Engineer: A binder here must cover exposed hydrophobic side chains while accommodating the charged ones around them. The target is phosphoribosyl-ATP pyrophosphohydrolase from Alcanivorax.

Target sequence: MAIKSNNSNFHRVAEFHRAFSLPVEPQPVVPDDATVRLRLALLLEEFYELVEATCQEVSEGQRKFLMTLAQAREQLEELEGFQVDLVEVADALTDINYVTYGAGHTFGIDLNACCKEVHRSNMSKLGADGQPVKDERGKVLKGPAYSPPSLAQVLANQAGGAE

Starting binder: MTIEELAERIREELEEISKKKEALKYFLKVYDEVKDDKNSRLVLELYKYVSERMRAYRNPYAALDEDDDGNRLTDEDYAVLSSIIEELLNE

This is the structural model for those sequences.
């Protein structure tokens, strides 16, 4: 059965989570330490990649900053005993989204179109039977129909659409 | 420490490292020790290569290729790391 998503980016990610057995909690909850650690680490990794994308020729200062982020990422693996304030988490995540869309508008990048294309690519990881393909360790493999996102095409369509 | 001395040290340590996680920890340790620009650039490039190949293993949104061992350094990985070292030495 094809899972029909609505057009919001949050609901697209929920569709992926359901298909790949990742959490979609129906009400606010504080997850375990390992889950909190993972969610923080994922955001930090994406920020590292954003910084890297702005540094085509890496200066000494940029190199030091990237390695500082790498060290912080590895330090997260050792953190324990999180004291989660869920209201403050909601506020922080909302602010991260807001400034991210602000960056999209600043670079002239249609992040809704980008998310649609990235979501298509992520869902193409499913196998021919509509289920995740996993190895013997339980790790997700790319299914036979997988295709990577074409964000270059998304950006090209924006430039052409200006006419 | 000269770039040649660093390169030799890294090559020797990589003979003892079979896992990407251990390589990442080692490169971060070495990065804290090196002080000049060229040595720092080498360590960053080695870290970046391994970190990128580790992404699918650590990230639940990513998927592995069918033949990807995830955490283990493959023969191709060692060859690429050696190539990175040689390119930096020839600058």
């Amino acid at each position: 059965m094809a899972i029909k998503s609505n057009n919001s980016n949050f609901h697209r990610v929920a569709e992926f989570h359901r298909a790949f057995s990742l959490p979609v909690e129906p009400q606010p909850v504080v997850p375990d330490d390992a889950t909190v650690r993972l969610r923080l680490a994922l955001l930090l990794e994406e920020f590292y990649e954003l910084v890297e994308a702005t540094c085509q020729e890496v200066s000494e200062g940029q190199r030091k900053f990237l390695m500082t982020l790498a060290q912080a990422r590895e330090q997260l693996e050792e953190l324990e005993g999180f004291q989660v304030d869920l209201v403050e988490v909601a506020d922080a995540l909302t602010d991260i989204n807001y400034v991210t869309y602000g960056a999209g508008h600043t670079f002239g990048i249609d992040l809704n179109a980008c998310c649609k294309e990235v979501h298509r690519s992520n869902m193409s990881k499913l196998g021919a039977d509509g289920q995740p393909v996993k190895d013997e360790r339980g790790k997700v493999l790319k299914g036979p129909a997988y295709s990577p996102p074409s964000l270059a095409q998304v950006l090209a369509n924006q430039a052409g659409g200006a006419e | 420490m000269t770039i040649e001395e660093l390169a030799e040290r890294i090559r020797e340590e990589l003979e003892e490292i079979s896992k990407k996680k251990e390589a990442l920890k080692y490169f971060l340790k070495v990065y804290d020790e090196v002080k000049d620009d060229k040595n720092s650039r080498l360590v960053l490039e080695l870290y970046k290569y391994v970190s990128e190949r580790m992404r699918a293993y650590r990230n639940p949104y990513a998927a592995l290729d069918e033949d990807d061992d995830g955490n283990r350094l493959t023969d191709e990985d060692y060859a690429v790391l050696s190539s990175i070292i040689e390119e930096l030495l020839n600058e």

How do they meet?

Analyst: The structures are computed, so every effect on binding is a prediction rather than a measurement. The binder's second and third helices lie against the target helix bearing Arg63 and Met67, and the following binder loop reaches toward target Phe16 and Lys142. Each trial is compared with the parent sequence, the best design so far.

Engineer: What does Y47F+K48A+Y61W do?

Analyst: It scores far below the parent sequence. Originally, binder Tyr47 rests on target Met67 and Ala70, binder Lys48 pairs with target Glu52, and binder Tyr61 hydrogen-bonds to target His17 and Arg39. Removing those polar groups may matter, but the variant cannot be placed reliably.

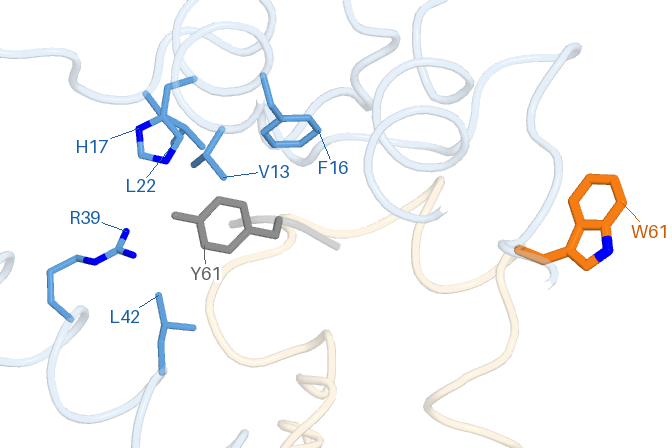
Y61W is overlaid on the earlier pose, old side chain gray and new orange, with target residues including Phe16, His17 and Arg39 in blue. Here and below, any dashes link polar atoms that lie close in one sampled model; the description keeps to bonds found in a majority of the models.

Engineer: And L28V+Y31F+Y61Q?

Analyst: The modelled interaction gets much weaker. The changes shorten binder Leu28, which lies against target Ala70, Gln71 and Glu74, remove a hydroxyl from the ring on target Met67, and replace the loop's aromatic Tyr61. The resulting pose is too uncertain to explain the drop.

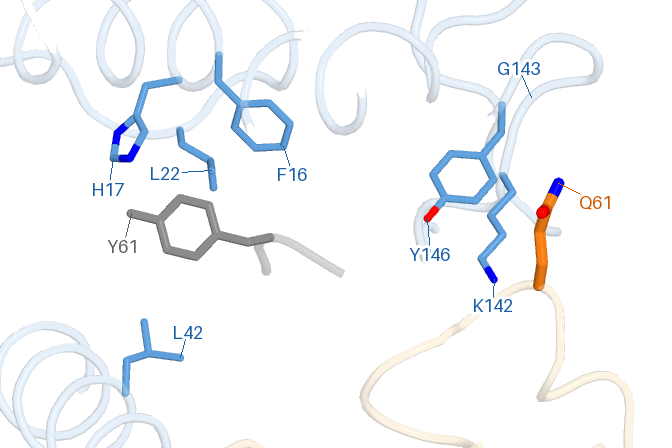
Y61Q is overlaid on the earlier pose near target Phe16, His17 and Leu22.

Engineer: How does Y57E+A63G+E66P fare?

Analyst: It scores below the parent sequence. Binder position 57 loses its backbone hydrogen bond to target Lys139, and binder Gly63 lacks alanine's packing against target Lys125 and Val140 through Lys142. The loop is plausibly less well held, though the proline could also alter its shape.

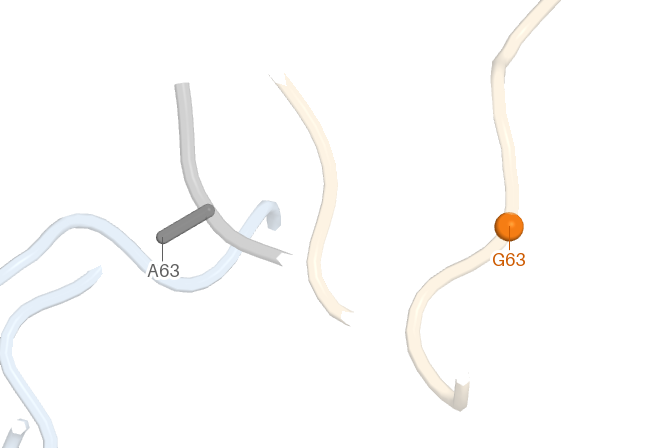
A63G is shown with the old binder overlaid on the new pose.

Engineer: What about L44F+K48R+A62L?

Analyst: The modelled interaction gets stronger, and this becomes the parent sequence. On the binder's third helix, Phe44 keeps leucine's contacts with target Arg63 and Met67 and adds Val58 and Leu66. Binder Arg48 gives up the salt bridge to target Glu52, while binder Leu62 only grazes the target. Wider hydrophobic coverage is a likely explanation, although no change is isolated.

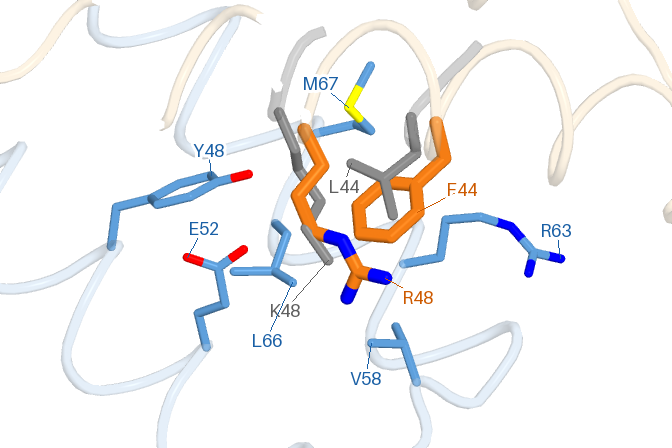
L44F+K48R is shown with target Glu52, Val58, Arg63, Leu66 and Met67.

Engineer: Where does F44Y+L62A+E66D land?

Analyst: About level with the parent sequence. Binder Tyr44 covers the same patch as phenylalanine, suggesting room for a hydroxyl. Loop positions 62 and 66 have little contact to lose.

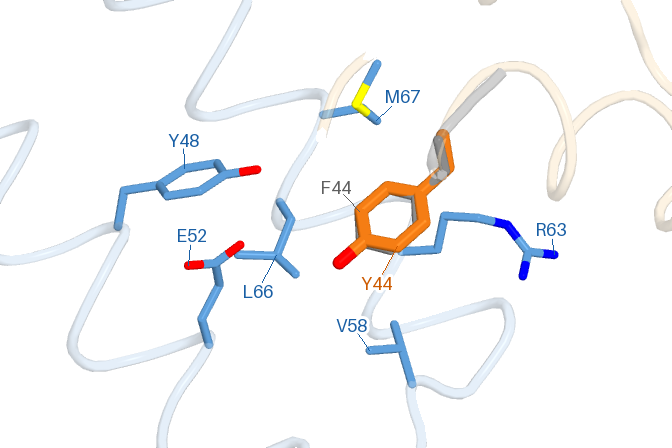
F44Y is shown beside target Val58, Arg63, Leu66 and Met67.

Engineer: What happens with E52Y+L64M+D69P?

Analyst: The modelled interaction weakens. Binder Tyr52 removes a negative charge near target Glu52, but binder Met64 loses the backbone hydrogen bonds to target Val140 and Lys142. The pose moves, and binder Tyr61 loses its bonds to target His17 and Arg39. These losses may outweigh any relief of repulsion.

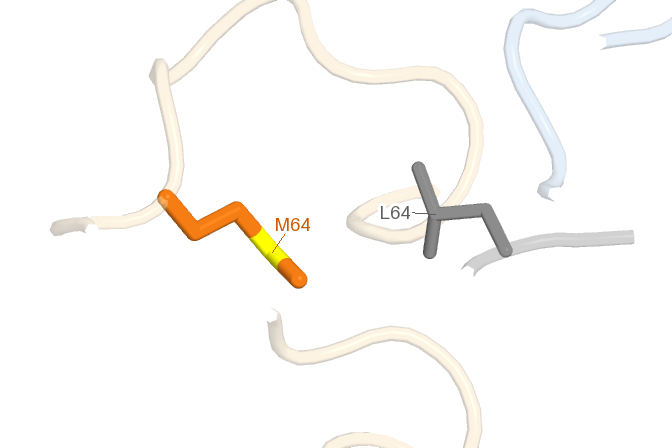
L64M is shown with the old binder placed on the new pose.

Engineer: And K21N+R41T+D65Q?

Analyst: That scores far below the parent sequence. Binder Gln65 still touches target Lys142 but, being neutral, forms no salt bridge. Binder Thr41 loses arginine's packing against target Arg63, and binder Asn21 loses a marginal contact. New salt bridges appear elsewhere, so the contacts explain the size of the drop poorly.

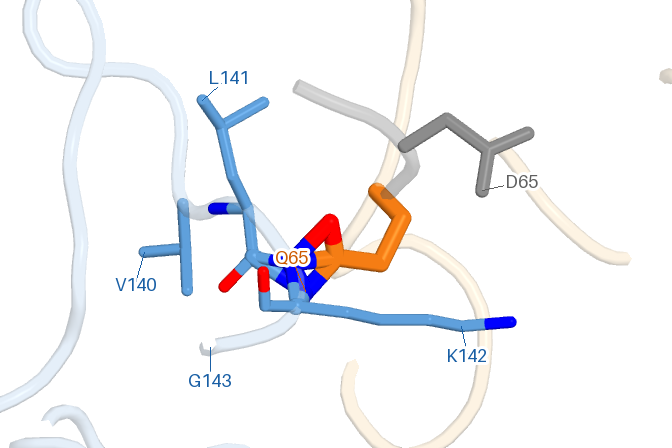
D65Q appears near target Val140 through Gly143, with the old binder overlaid on the new pose.

Engineer: What comes of D32N+E52D+Y61S?

Analyst: The score is essentially unchanged. Binder Asn32 keeps the hydrogen bond to target Gln71, and binder Asp52 still faces a like charge. Binder Ser61 loses tyrosine's contacts, but the pose adjusts and binder Leu62 meets target Phe16. That may compensate, and it shows Tyr61 can be replaced in this setting.

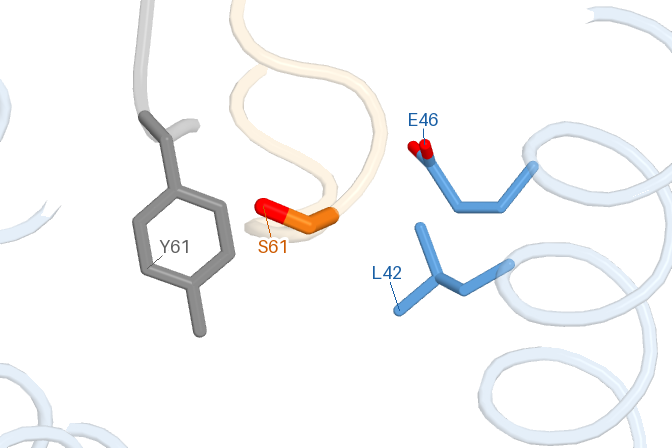
Y61S appears near target Leu42 and Glu46, with the old binder overlaid on the new pose.

Engineer: How about S40V+R41E+R58Q?

Analyst: It scores below the parent sequence. Binder Val40 and Glu41 both touch target Arg63, yet the charge reversal yields no salt bridge. Binder Gln58 loses arginine's pairing with target Glu45, and binder Tyr61 loses hydrogen bonds. Either loss could contribute.

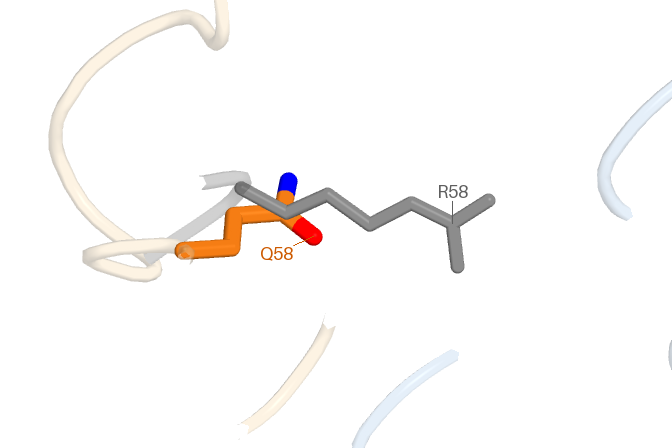
R58Q is shown with the old binder superposed on the new pose.

Engineer: What does D37K+A63M+E66T give?

Analyst: A much weaker modelled interaction. Binder Met63 adds contacts with target Phe16 and Phe20, while binder Lys37 loses aspartate's salt bridge to target Arg63. The reversed charge or extra bulk in the loop may be costly; added contacts alone guarantee nothing.

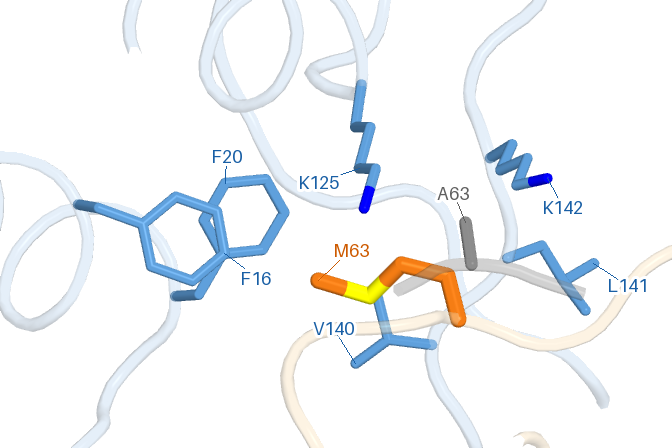
A63M is shown among target Phe16, Phe20, Lys125 and Val140.

Engineer: And F44E+Y57Q+L62Y?

Analyst: This trial scores far below the parent sequence. Binder Glu44 forms a salt bridge with target Arg63 but leaves Val58 and Leu66, suggesting that a carboxylate substitutes poorly for a ring on this patch. Binder Gln57 also loses the backbone bond to target Lys139, and binder Asp37 and Arg55 lose salt bridges, so the cause may be shared.

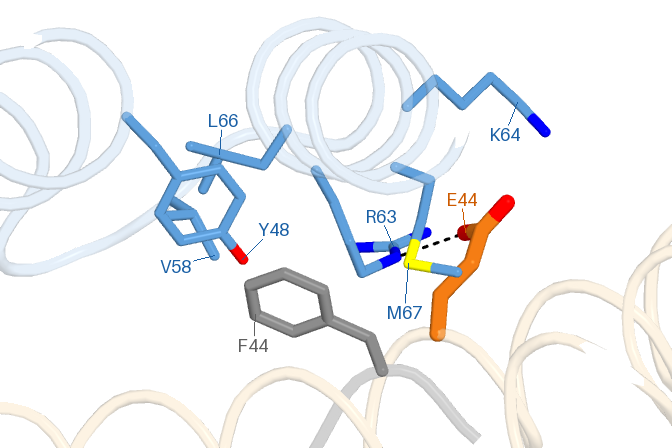
F44E is shown with target Val58, Arg63, Leu66 and Met67.

Engineer: How does R58P+Y61W+L62K compare?

Analyst: The modelled interaction gets weaker. Binder Pro58 cannot pair with target Glu45, and binder Lys62 finds no stable partner. In a shifted pose, binder Trp61 touches target Phe16 and Leu22 without tyrosine's hydrogen bonds. Salt bridges gained elsewhere apparently fail to offset the rearrangement.

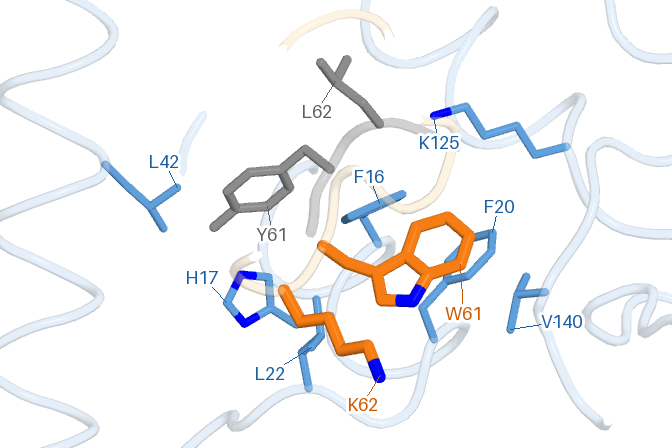
Y61W+L62K is shown near target Phe16, His17, Leu22 and Lys125.

Engineer: What about F44Y+L62A+L64A?

Analyst: It roughly ties the parent sequence. Binder Tyr44 again preserves the ring's contacts, and binder Ala64 keeps the hydrogen bonds to target Val140 and Lys142. Those bonds join backbones, which probably explains why leucine's side chain can go.

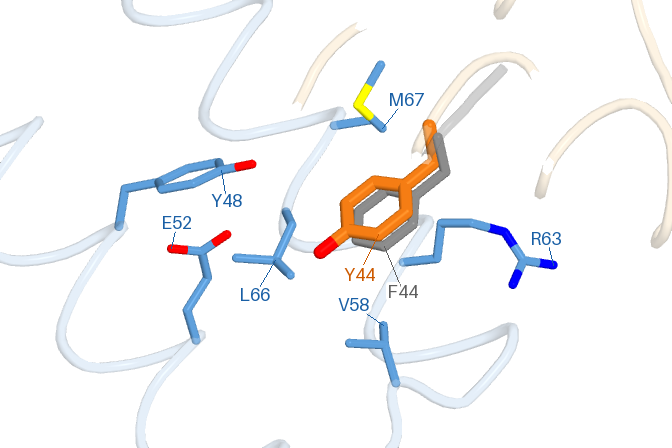
F44Y appears against target Val58, Arg63, Leu66 and Met67.

Engineer: And N39Q+S40E+S51L?

Analyst: It scores above the parent sequence and takes its place. On the binder's third helix, Glu40 turns a glancing contact with target Arg63 into packing and a salt bridge. Binder Leu51 reaches target Tyr48 where serine had no stable partner, and binder Gln39 stays off the interface. Charge pairing and hydrophobic contact may both help, though the pose also moves, parting binder Tyr61 from target His17.

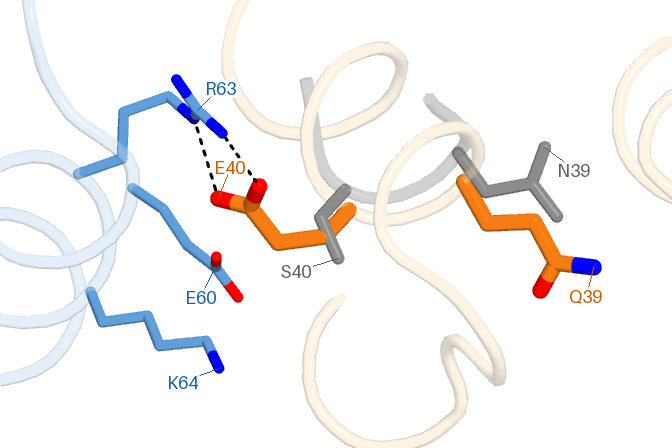
N39Q+S40E is shown with target Glu60, Arg63 and Lys64.

Engineer: What does E15G+D32N+E52H do?

Analyst: The modelled interaction holds about steady. Binder Gly15 makes no lasting contact, and binder Asn32 retains the bond to target Gln71. Binder His52 replaces a like-charge encounter with a hydrogen bond to target Glu52, but binder Arg55 loses its salt bridge to that same residue, perhaps cancelling the gain.

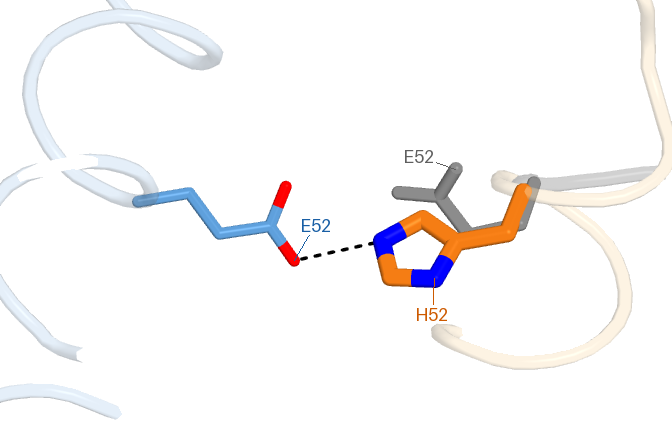
The binder's E52H is shown beside target Glu52.

Engineer: How does R58Y+L62E+A63G fare?

Analyst: It scores about the same. The binder loses Arg58's salt bridge to target Glu45 and its own Leu62 contact with target Leu22. Binder Pro60 and Tyr61 gain packing, which may compensate. Binder Ala63 has no stable contact in this parent sequence, so glycine has little to remove.

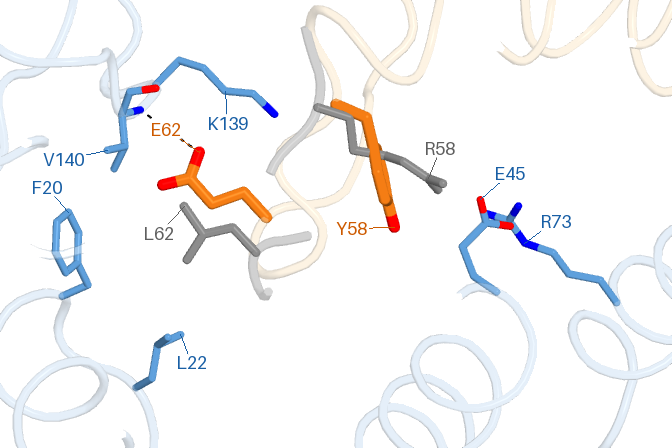
R58Y+L62E is shown with target Leu22, Glu45, Arg73 and Lys139.

Engineer: What happens with E40D+Y61F+D68L?

Analyst: The modelled interaction becomes far weaker. As the pose moves, binder Asp40 loses target Arg63, binder Phe61 loses target Phe16 and Asn122, and binder Leu68 loses target Lys139. Aspartate may be too short for the Arg63 salt bridge, and leucine cannot form the one to Lys139, but their effects are not separated.

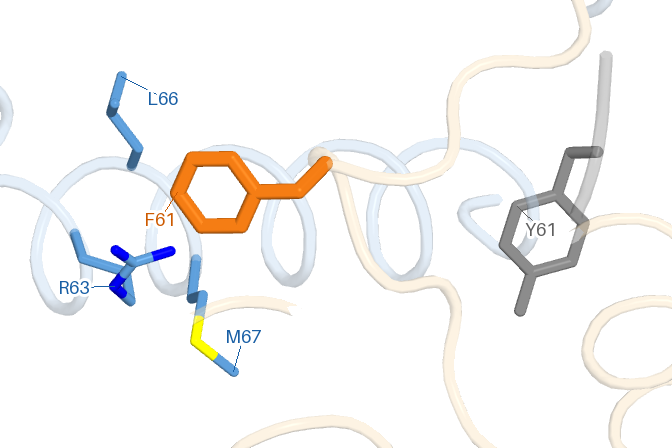
Y61F appears near target Arg63, Leu66 and Met67, with the old binder overlaid on the new pose.

Engineer: And D32Q+Y61I+D69E?

Analyst: There is no appreciable change in score. Binder Gln32 loses the hydrogen bond to target Gln71, binder Ile61 keeps target Phe16 but not Asn122, and binder Glu69 loses only faint contacts. Those lost interactions seem to contribute little here.

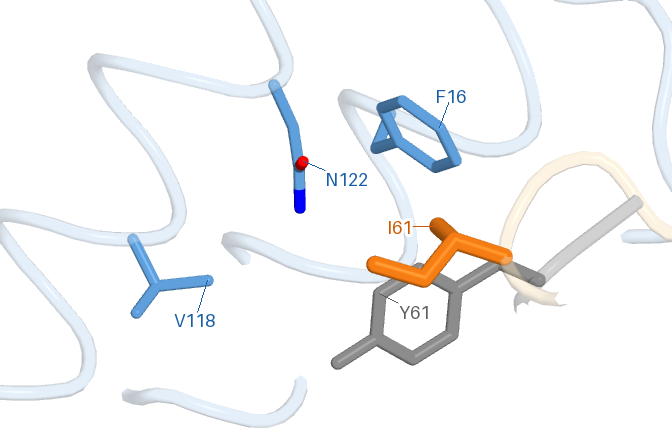
Y61I is shown with target Phe16, Val118 and Asn122.

Engineer: Which design is best overall?

Analyst: The one carrying N39Q+S40E+L44F+K48R+S51L+A62L. It scores far above the start, with a confidently predicted interface.

Final binder: MTIEELAERIREELEEISKKKEALKYFLKVYDEVKDDKQERLVFELYRYVLERMRAYRNPYLALDEDDDGNRLTDEDYAVLSSIIEELLNE

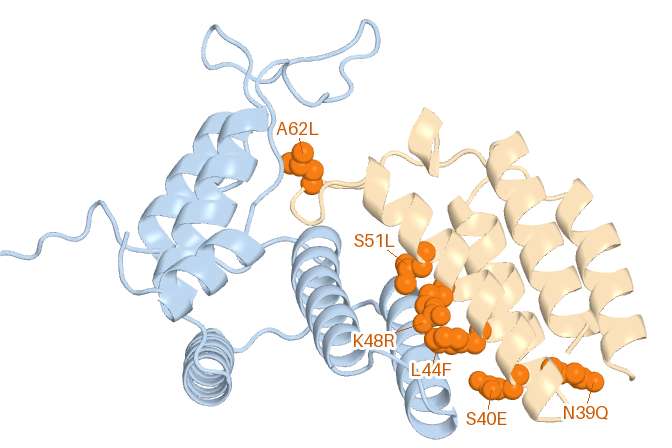
The final complex shows the target in pale blue and the binder in pale orange, with side chains that differ from the start as orange spheres.

Engineer: What does this target want from a binder?

Analyst: The predictions favor an aromatic ring, phenylalanine or tyrosine, at binder position 44, covering target Val58, Arg63, Leu66 and Met67. Binder Leu28, Tyr31 and Tyr47 extend the packing around target Met67, and a hydrophobic Leu51 on the binder meets target Tyr48.

Around that patch they favor complementary charges: binder Glu40 for target Arg63, binder Arg55 for target Glu49 and Glu52, and binder Asp68 for target Lys139. The loop's pairing of binder Arg58 with target Glu45 appears replaceable. Target Phe16 accepts a ring or an aliphatic side chain from binder position 61, or leucine from 62.

The predictions argue against glutamate at binder position 44, lysine at 37, shortening Glu40, replacing Arg41, or neutralizing loop aspartates that pair with target lysines. Because the changes come in groups, each of these preferences remains an inference.